# Side-chain chemistry of a nanobody interface with a bacterial DUF5678 protein

The site considered here asks a binder to do two chemically different things. Part of it is helical, with greasy leucine, valine and phenylalanine side chains set among polar and charged ones, so covering it means burying carbon without stranding a charge. Part of it is β-strand, whose backbone calls for precisely placed hydrogen-bond partners. The target is a bacterial DUF5678 domain-containing protein, possibly a single domain of it, and the binder is a 121-residue nanobody (VHH). All structures and binding outcomes described here are computed, not measured.

Target sequence: MSKKELFEKNLVLTTEFSRYVLEHPEVAEQIPKDAVVVILPEYDQEIAGENLKVAEARREKNQPMILVRVKRLAPPRKSRLIRPIVEMVPA

Starting nanobody: EVQLVESGGGLVQPGGSLRLSCAASGSISSIFFMAWYRQAPGKGRELVAGITEDGDIDYADSVKGRFTISRDNAKNTLYLQMNSLRPEDTAVYYCAFLLLIDGSYIFVFYWGQGTLVTVSS

Computed backbone of the complex, before any changes:
């Protein structure tokens, strides 16, 4: 998996985690100060393995680590376009 | 390496206003979540207001209409404008950031050290 692919997939996971924390503020109370938050998608062992590998390599001495195991993502929201009109402009 | 510096707390009379700031410094690529929490004596921390990277904002019901969260992305700074303050707003206020450190593909959750807000006649 390329670094770009890894970043893009983790961006989705991190965005969804930040939304989850906003909706469930008690989760933030469980996160120690300065913790490394590692998201482990169980449905994608390559991402989970890389995330854990990078987290262990970047973890500072005495830095807490929180694992967020994700069994699956809900589907993306539907398009916000409502019955758009699609027109071809002839050449 | 990343530091969160809170300021703006203090003593204020009921009905008064304060503006809290939280500045993040260090090697930061991106900030994905910023929030203010507060903790009154003998209670757990509670969300006051939060903002996601894409601009989604939420407030605790108890502060809606009185508090406004905002950010300055150029300065990596989070603000909380607190108007019409009440004695029950007395608490230590903490900022929290979920951010990407430069050269990293993982995200780290940081808390500030807290700033005290006292609302008393």
């Amino acid at each position: 998996m390329s670094k770009k692919e890894l970043f893009e997939k983790n961006l989705v996971l991190t965005t969804e985690f930040s939304r989850y924390v906003l909706e469930h503020p008690e989760v933030a109370e469980q996160i120690p100060k300065d913790a490394v938050v590692v998201i482990l998608p169980e449905y994608d062992q390559e991402i989970a393995g890389e995330n854990l590998k990078v987290a262990e390599a970047r973890r500072e001495k005495n830095q807490p680590m929180i694992l967020v195991r994700v069994k699956r993502l809900a589907p993306p929201r539907k398009s916000r376009l409502i019955r758009p009109i699609v027109e071809m402009v002839p050449a | 390496e990343v530091q969160l510096v809170e300021s703006g707390g203090g003593l204020v009379q009921p009905g008064g206003s304060l503006r809290l700031s939280c500045a993040a410094s260090g090697s930061i690529s991106s900030i994905f979540f910023m929030a203010w929490y507060r903790q009154a004596p003998g209670k757990g921390r509670e969300l006051v207001a939060g903002i996601t990277e894409d601009g989604d904002i939420d407030y605790a019901d108890s502060v809606k209409g009185r508090f406004t969260i905002s950010r300055d992305n150029a300065k990596n700074t989070l603000y909380l404008q607190m108007n019409s303050l009440r004695p029950e707003d007395t608490a230590v206020y903490y900022c929290a950031f979920l951010l990407l450190i430069d050269g990293s593909y993982i995200f780290v959750f940081y808390w500030g050290q807290g700033t005290l807000v006292t609302v008393s006649s």

Residues are numbered sequentially along each chain, not by an antibody scheme. In the starting model, CDR1 and CDR2 lie against the target's helical surface from L11 to L22, and nanobody framework residues cover the target's P25, A28 and E29. CDR3 pairs its backbone with the target strand at D34, A35 and V37. Every mutation is in the nanobody, and each mutant is built on and compared with the current lead, at first the starting design.

## 1. G50F and F109A

G50 in CDR2 only grazes the target's L22. F109 in CDR3 rests against the target's A28 and I31 and forms backbone hydrogen bonds with its D34 and A35.

Predicted binding is weaker, and the pair is dropped. The mutant cannot be placed reliably on the target, so its contacts are unknown. Alanine may leave a hollow where the ring sat, or the new phenylalanine may crowd a spot suited to glycine.

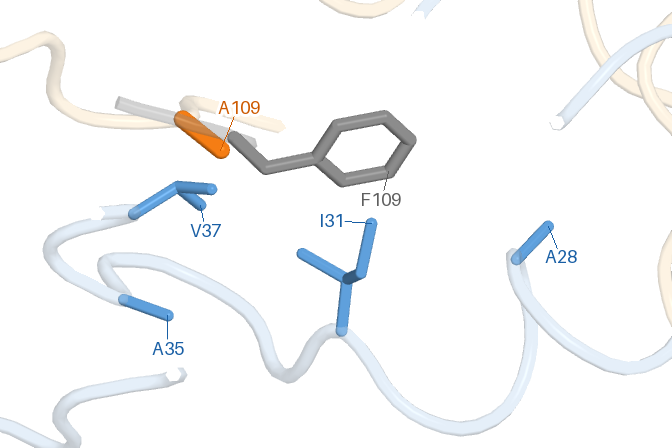
F109A with target residues A28, I31, A35 and V37; in all close-ups the old side chain is gray, the new one orange and the target's residues blue. Dashes in these pictures mark polar contacts in a single prediction; only those that persist from model to model count as bonds in the text.

## 2. Y105F and F107L

Both positions are in CDR3. Y105 lies against the target's K3 and F7, while F107 touches the target's T14 and hydrogen-bonds to V37, backbone to backbone.

Predicted binding is much stronger, and this mutant becomes the current lead. F105 now sits against the target's F7 and N10. L107 keeps the T14 contact and the backbone bond and adds side-chain contact with V37, though a few contacts elsewhere in CDR3 lapse. Leucine may fit between helix and strand better than a rigid ring, and removing the tyrosine hydroxyl may make residue 105 easier to bury. Neither mutation can be credited alone.

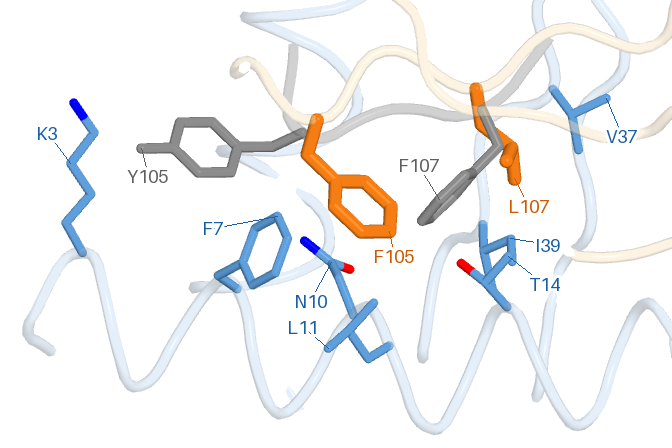
Y105F and F107L with target residues including K3, F7, N10, T14 and V37.

## 3. D56I

In the current lead, D56 of CDR2 forms a salt bridge with the target's R19.

The mutation is predicted to be helpful and is carried forward. I56 lies against both R19 and L22 of the target. An exposed salt bridge often gains little over the same charges in water, whereas isoleucine can cover a leucine and the carbon stem of an arginine. That trade probably explains the gain, especially as the nanobody's D54 remains available to pair with R19.

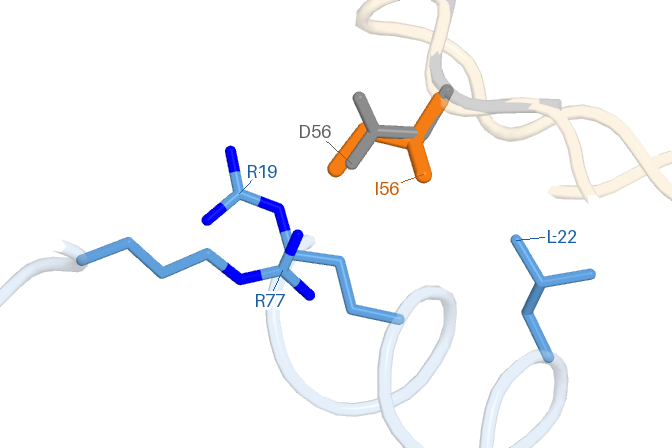
D56I with target residues R19, L22 and R77.

## 4. T52S and L98Y

T52 in CDR2 contacts the target's S18 and R19, and L98 in CDR3 contacts its F17 and V37.

Together these mutations are predicted to be very harmful, and both are discarded. No dependable binding geometry emerges. Tyrosine may be too large and polar for the greasy space that leucine occupies, and serine lacks threonine's methyl group, but the two effects cannot be separated.

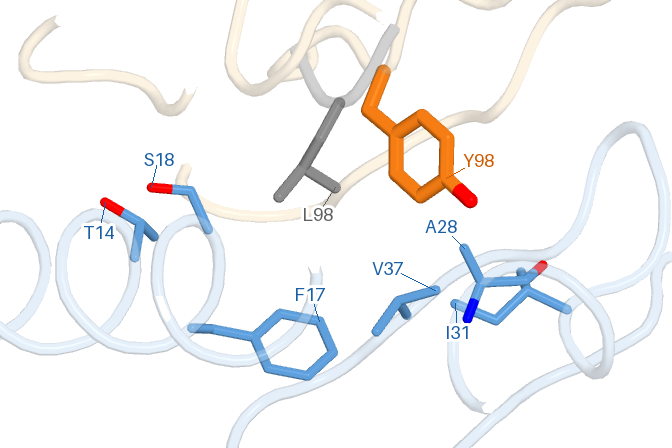
L98Y with target residues including T14, F17, S18 and V37.

## 5. F33Y

F33 in CDR1 covers S18, V21 and L22 on the target helix.

The substitution is predicted to be harmless but brings no clear gain, so the current lead keeps phenylalanine. Y33 covers the same residues, with small shifts elsewhere in the interface. The ring appears to do the work, and the hydroxyl seems to be accommodated without contributing.

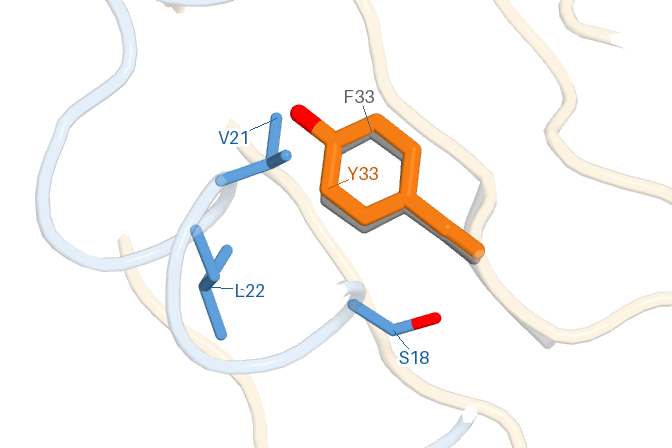
F33Y with target residues S18, V21 and L22.

## 6. F105W

In the current lead, F105 is nestled against the target's F7, N10, L11 and T14.

Predicted binding is essentially unchanged, and F105 stays. Tryptophan keeps F7, N10 and L11 but gives up T14, and a salt bridge between the nanobody's D102 and the target's R58 disappears. This patch seems to have room for a larger ring without rewarding it.

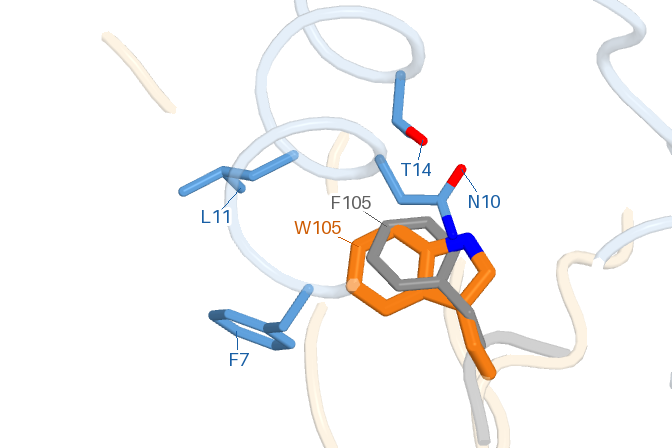
F105W with target residues F7, N10, L11 and T14.

## 7. F32H and I57L

F32 in CDR1 leans on the target's L11 and T14, and its backbone hydrogen-bonds to the target's S18. I57 in CDR2 makes only marginal contact with the target's L22.

With both mutations, predicted binding is weaker, and the current lead stands. H32 retains T14 and the hydrogen bond but loses L11, while L57 remains peripheral. The nanobody's L98 also loses touch with the target's V37. A smaller, more polar ring is plausibly a poorer cover for leucine, although I57L may share the blame.

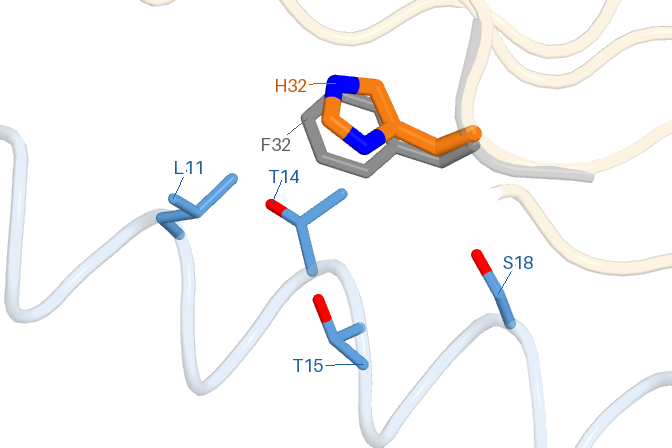
F32H with target residues L11, T14, T15 and S18.

## 8. F32E and S104W

This mutant replaces F32, with its contacts to the target's L11, T14 and S18, along with S104 of CDR3, which just brushes the target's R58.

The combination is predicted to be harmful and is not kept. E32 loses L11 as histidine did, and the nanobody's L98 again parts from the target's V37. W104 reaches the target's F7 and L11, but the pair is still a net loss. A carboxylate beside a greasy patch is a likely cost, though the tryptophan could also disturb CDR3.

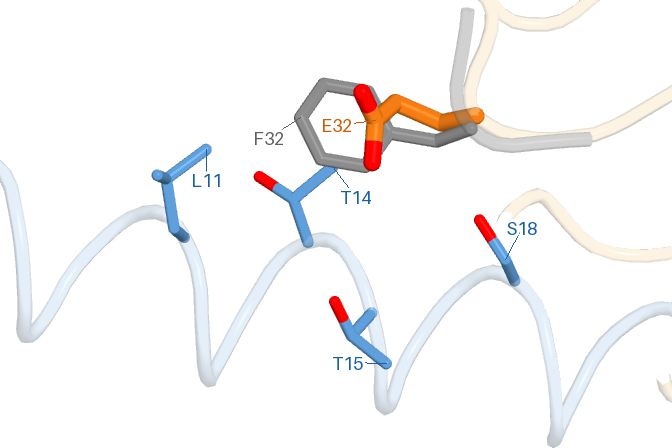
F32E with target residues L11, T14, T15 and S18.

## 9. F105Y and L107F

These mutations restore the starting residues at two CDR3 positions. F105 contacts the target's F7, N10, L11 and T14, and L107 contacts its T14 and V37, with a backbone bond to the latter.

Predicted binding is much weaker, so F105 and L107 remain. Y105 shifts to the target's L6 and N10, leaving F7, L11 and T14. F107 keeps T14 and the backbone bond, but neither it nor the nanobody's L98 rests against V37. This mirrors mutant 2 and suggests that the phenylalanine and leucine together seat the loop more snugly, again without showing which matters more.

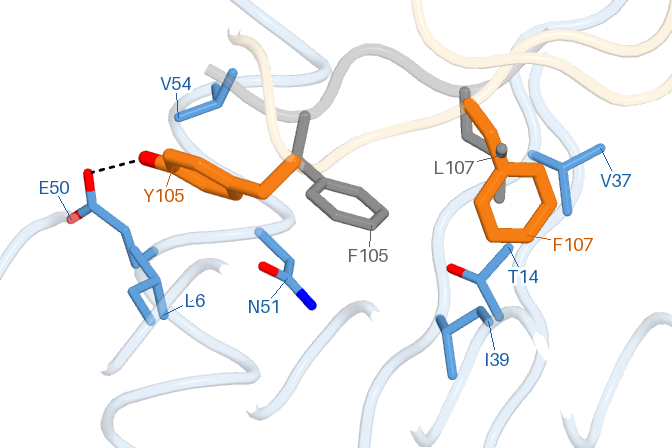
F105Y and L107F with target residues including L6, T14, V37 and I39.

## 10. F33Q

Glutamine replaces the CDR1 ring that spans the target's S18, V21 and L22.

This single change is predicted to be very harmful and is rejected. Q33 hydrogen-bonds to both the side chain and the backbone of S18 and still touches L22, but it loses V21. Nearby, the nanobody's T52 comes away from the target's S18 and R19, and I56 from L22. Since tyrosine is tolerated here, the likely requirement is a broad ring that covers the helix and supports CDR2, which new hydrogen bonds do not replace.

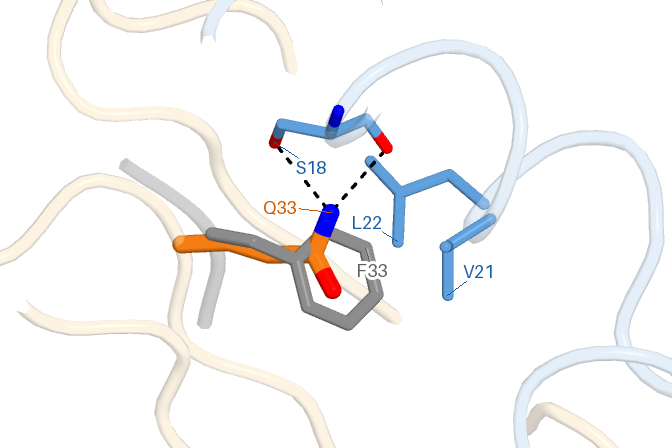
F33Q with target residues S18, V21 and L22.

## 11. S30R and G103E

S30 in CDR1 has no consistent contact with the target, and G103 in CDR3 lies at the fringe of the target's F7.

Predicted binding is stronger, and both mutations enter the current lead. R30 reaches the target's L11, presumably using its long carbon chain, while E103 stays as marginal as the glycine. Extra cover for L11 is one possible reason for the gain. Replacing glycine could also stiffen CDR3, so the credit cannot be assigned.

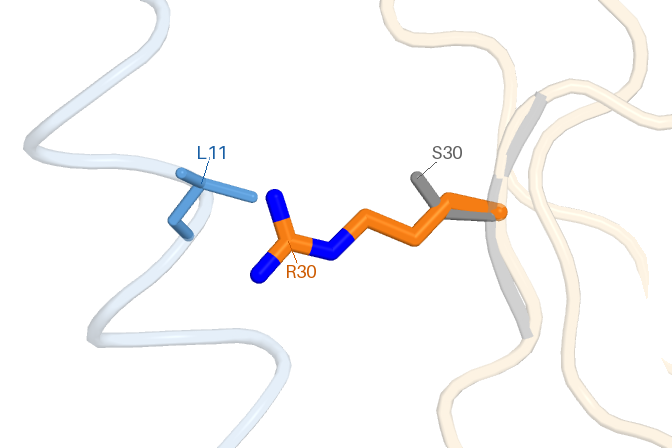
S30R with target residue L11.

## 12. F32W

Tryptophan takes the place of F32, which lies against the target's L11 and T14.

Predicted binding is far weaker, and phenylalanine is retained. W32 keeps L11 and T14 and even adds the target's T15, but the nanobody's R30 loses the target's L11 and its L100 loses F7. The larger ring probably displaces its neighbours. Together with the histidine and glutamate mutants, this points to a position that favors a nonpolar side chain of about phenylalanine's size.

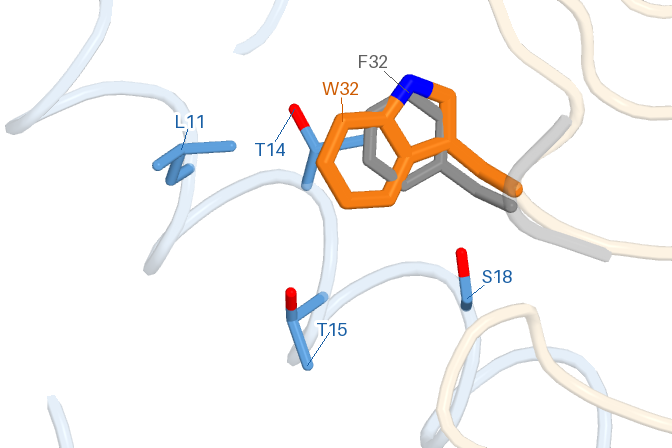
F32W with target residues L11, T14, T15 and S18.

## 13. I106T

I106 in CDR3 rests against the target's R58.

Threonine is predicted to be helpful here, and this mutant takes over as the current lead. T106 still touches R58. The nanobody's I101 now meets R58 too and L107 extends to the target's I39, while L100 loses the target's F7 and S104 loses a hydrogen bond to R58. Threonine keeps the β-branching that suits a strand, and its smaller, more polar side chain may let the loop settle beside the arginine.

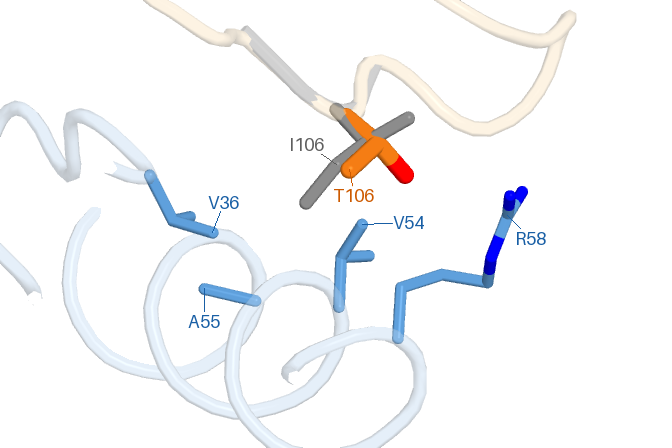
I106T with target residues V36, V54, A55 and R58.

## 14. S104Y

In the current lead, S104 of CDR3 makes only glancing contact with the target's V54.

The change is predicted to be harmless, with no real benefit, and serine stays. Y104 lies against the target's R58, but the nanobody's I101 loses its contact with that residue. One partner for the arginine seems simply to replace another.

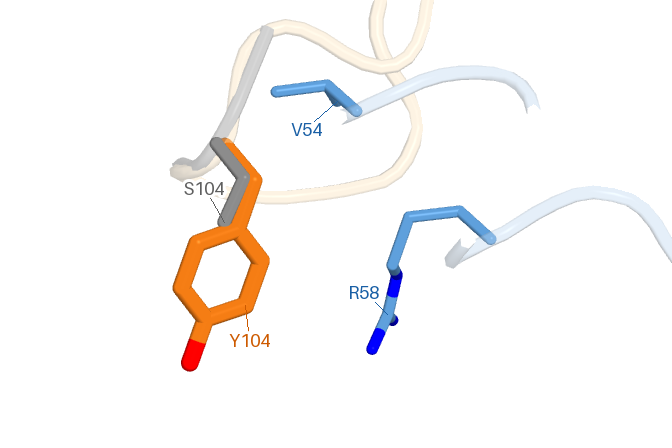
S104Y with target residues V54 and R58.

## 15. S29F and D58K

S29 in CDR1 does not regularly touch the target, and the nanobody's D58 in CDR2 sits against the target's L22.

Predicted binding hardly moves, and neither mutation is adopted. F29 reaches the target's F7, as does the nanobody's L100, and K58 keeps the L22 contact despite the reversed charge. Both positions may be permissive, although opposing effects could also cancel.

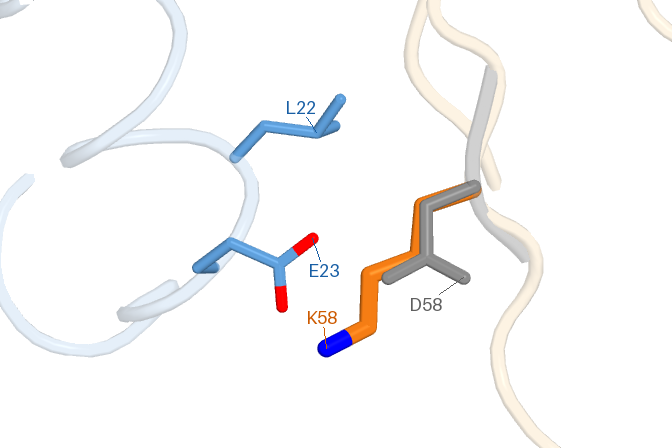
D58K with target residues L22 and E23.

## 16. I101D

I101 in CDR3 lies alongside the target's R58.

Aspartate is predicted to be harmful, and isoleucine is kept. D101 does form a salt bridge with R58. However, the nanobody's D102 already pairs with that arginine in the current lead, and E103 follows it, so another acid may add repulsion while sacrificing nonpolar contact.

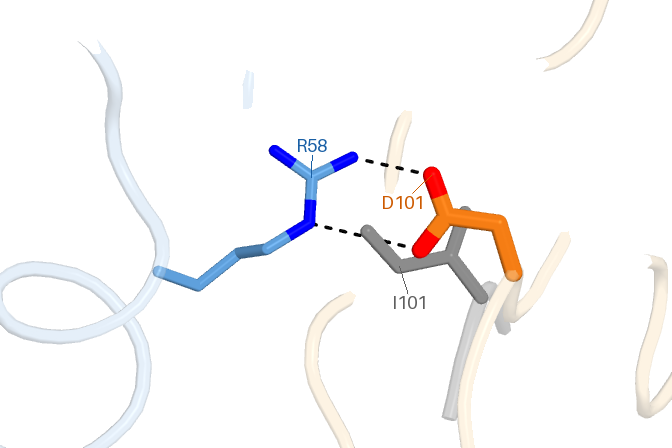
I101D with target residue R58.

## The resulting design

The best design overall is mutant 13, which carries S30R, D56I, G103E, Y105F, I106T and F107L. Its predicted binding is much stronger than that of the starting nanobody, and its interface is modelled with confidence.

Final nanobody: EVQLVESGGGLVQPGGSLRLSCAASGSISRIFFMAWYRQAPGKGRELVAGITEDGIIDYADSVKGRFTISRDNAKNTLYLQMNSLRPEDTAVYYCAFLLLIDESFTLVFYWGQGTLVTVSS

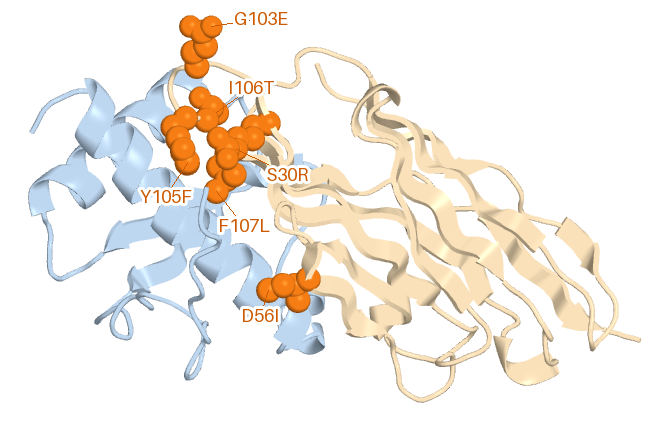
The whole final complex, with the target pale blue, the nanobody pale orange and side chains that differ from the start shown as orange spheres.

## What the predictions favor against this target

On the helix, the predictions favor well-fitted nonpolar side chains. The nanobody's F32 covers the target's L11 and T14, and phenylalanine or tyrosine at 33 covers S18, V21 and L22. Phenylalanine or tryptophan at 105 serves the patch around the target's F7, and isoleucine at 56 suits its R19 and L22. The nanobody's R30 adds cover for L11, though its benefit is seen only together with E103.

Along the strand, the favored design keeps backbone hydrogen bonds from the nanobody's L107 and F109 to the target's V37, A35 and D34. The nanobody's L98 and L107 supply leucines around V37, and F109 and W111 cover the target's I31 and A28. Support for particular side chains at 98, 107 and 109 comes only from paired mutations, and W111 is untested.

Each of the target's two interface arginines has an acidic partner in the nanobody, D54 for R19 and D102 for R58. Beside these, uncharged side chains fare best: isoleucine at 56 and 101, and threonine at 106. The predictions argue against further acids at these arginines, against trading the ring at 33 for hydrogen bonds, against enlarging F32 and probably against making it polar. They also disfavor tyrosine at 105 combined with phenylalanine at 107.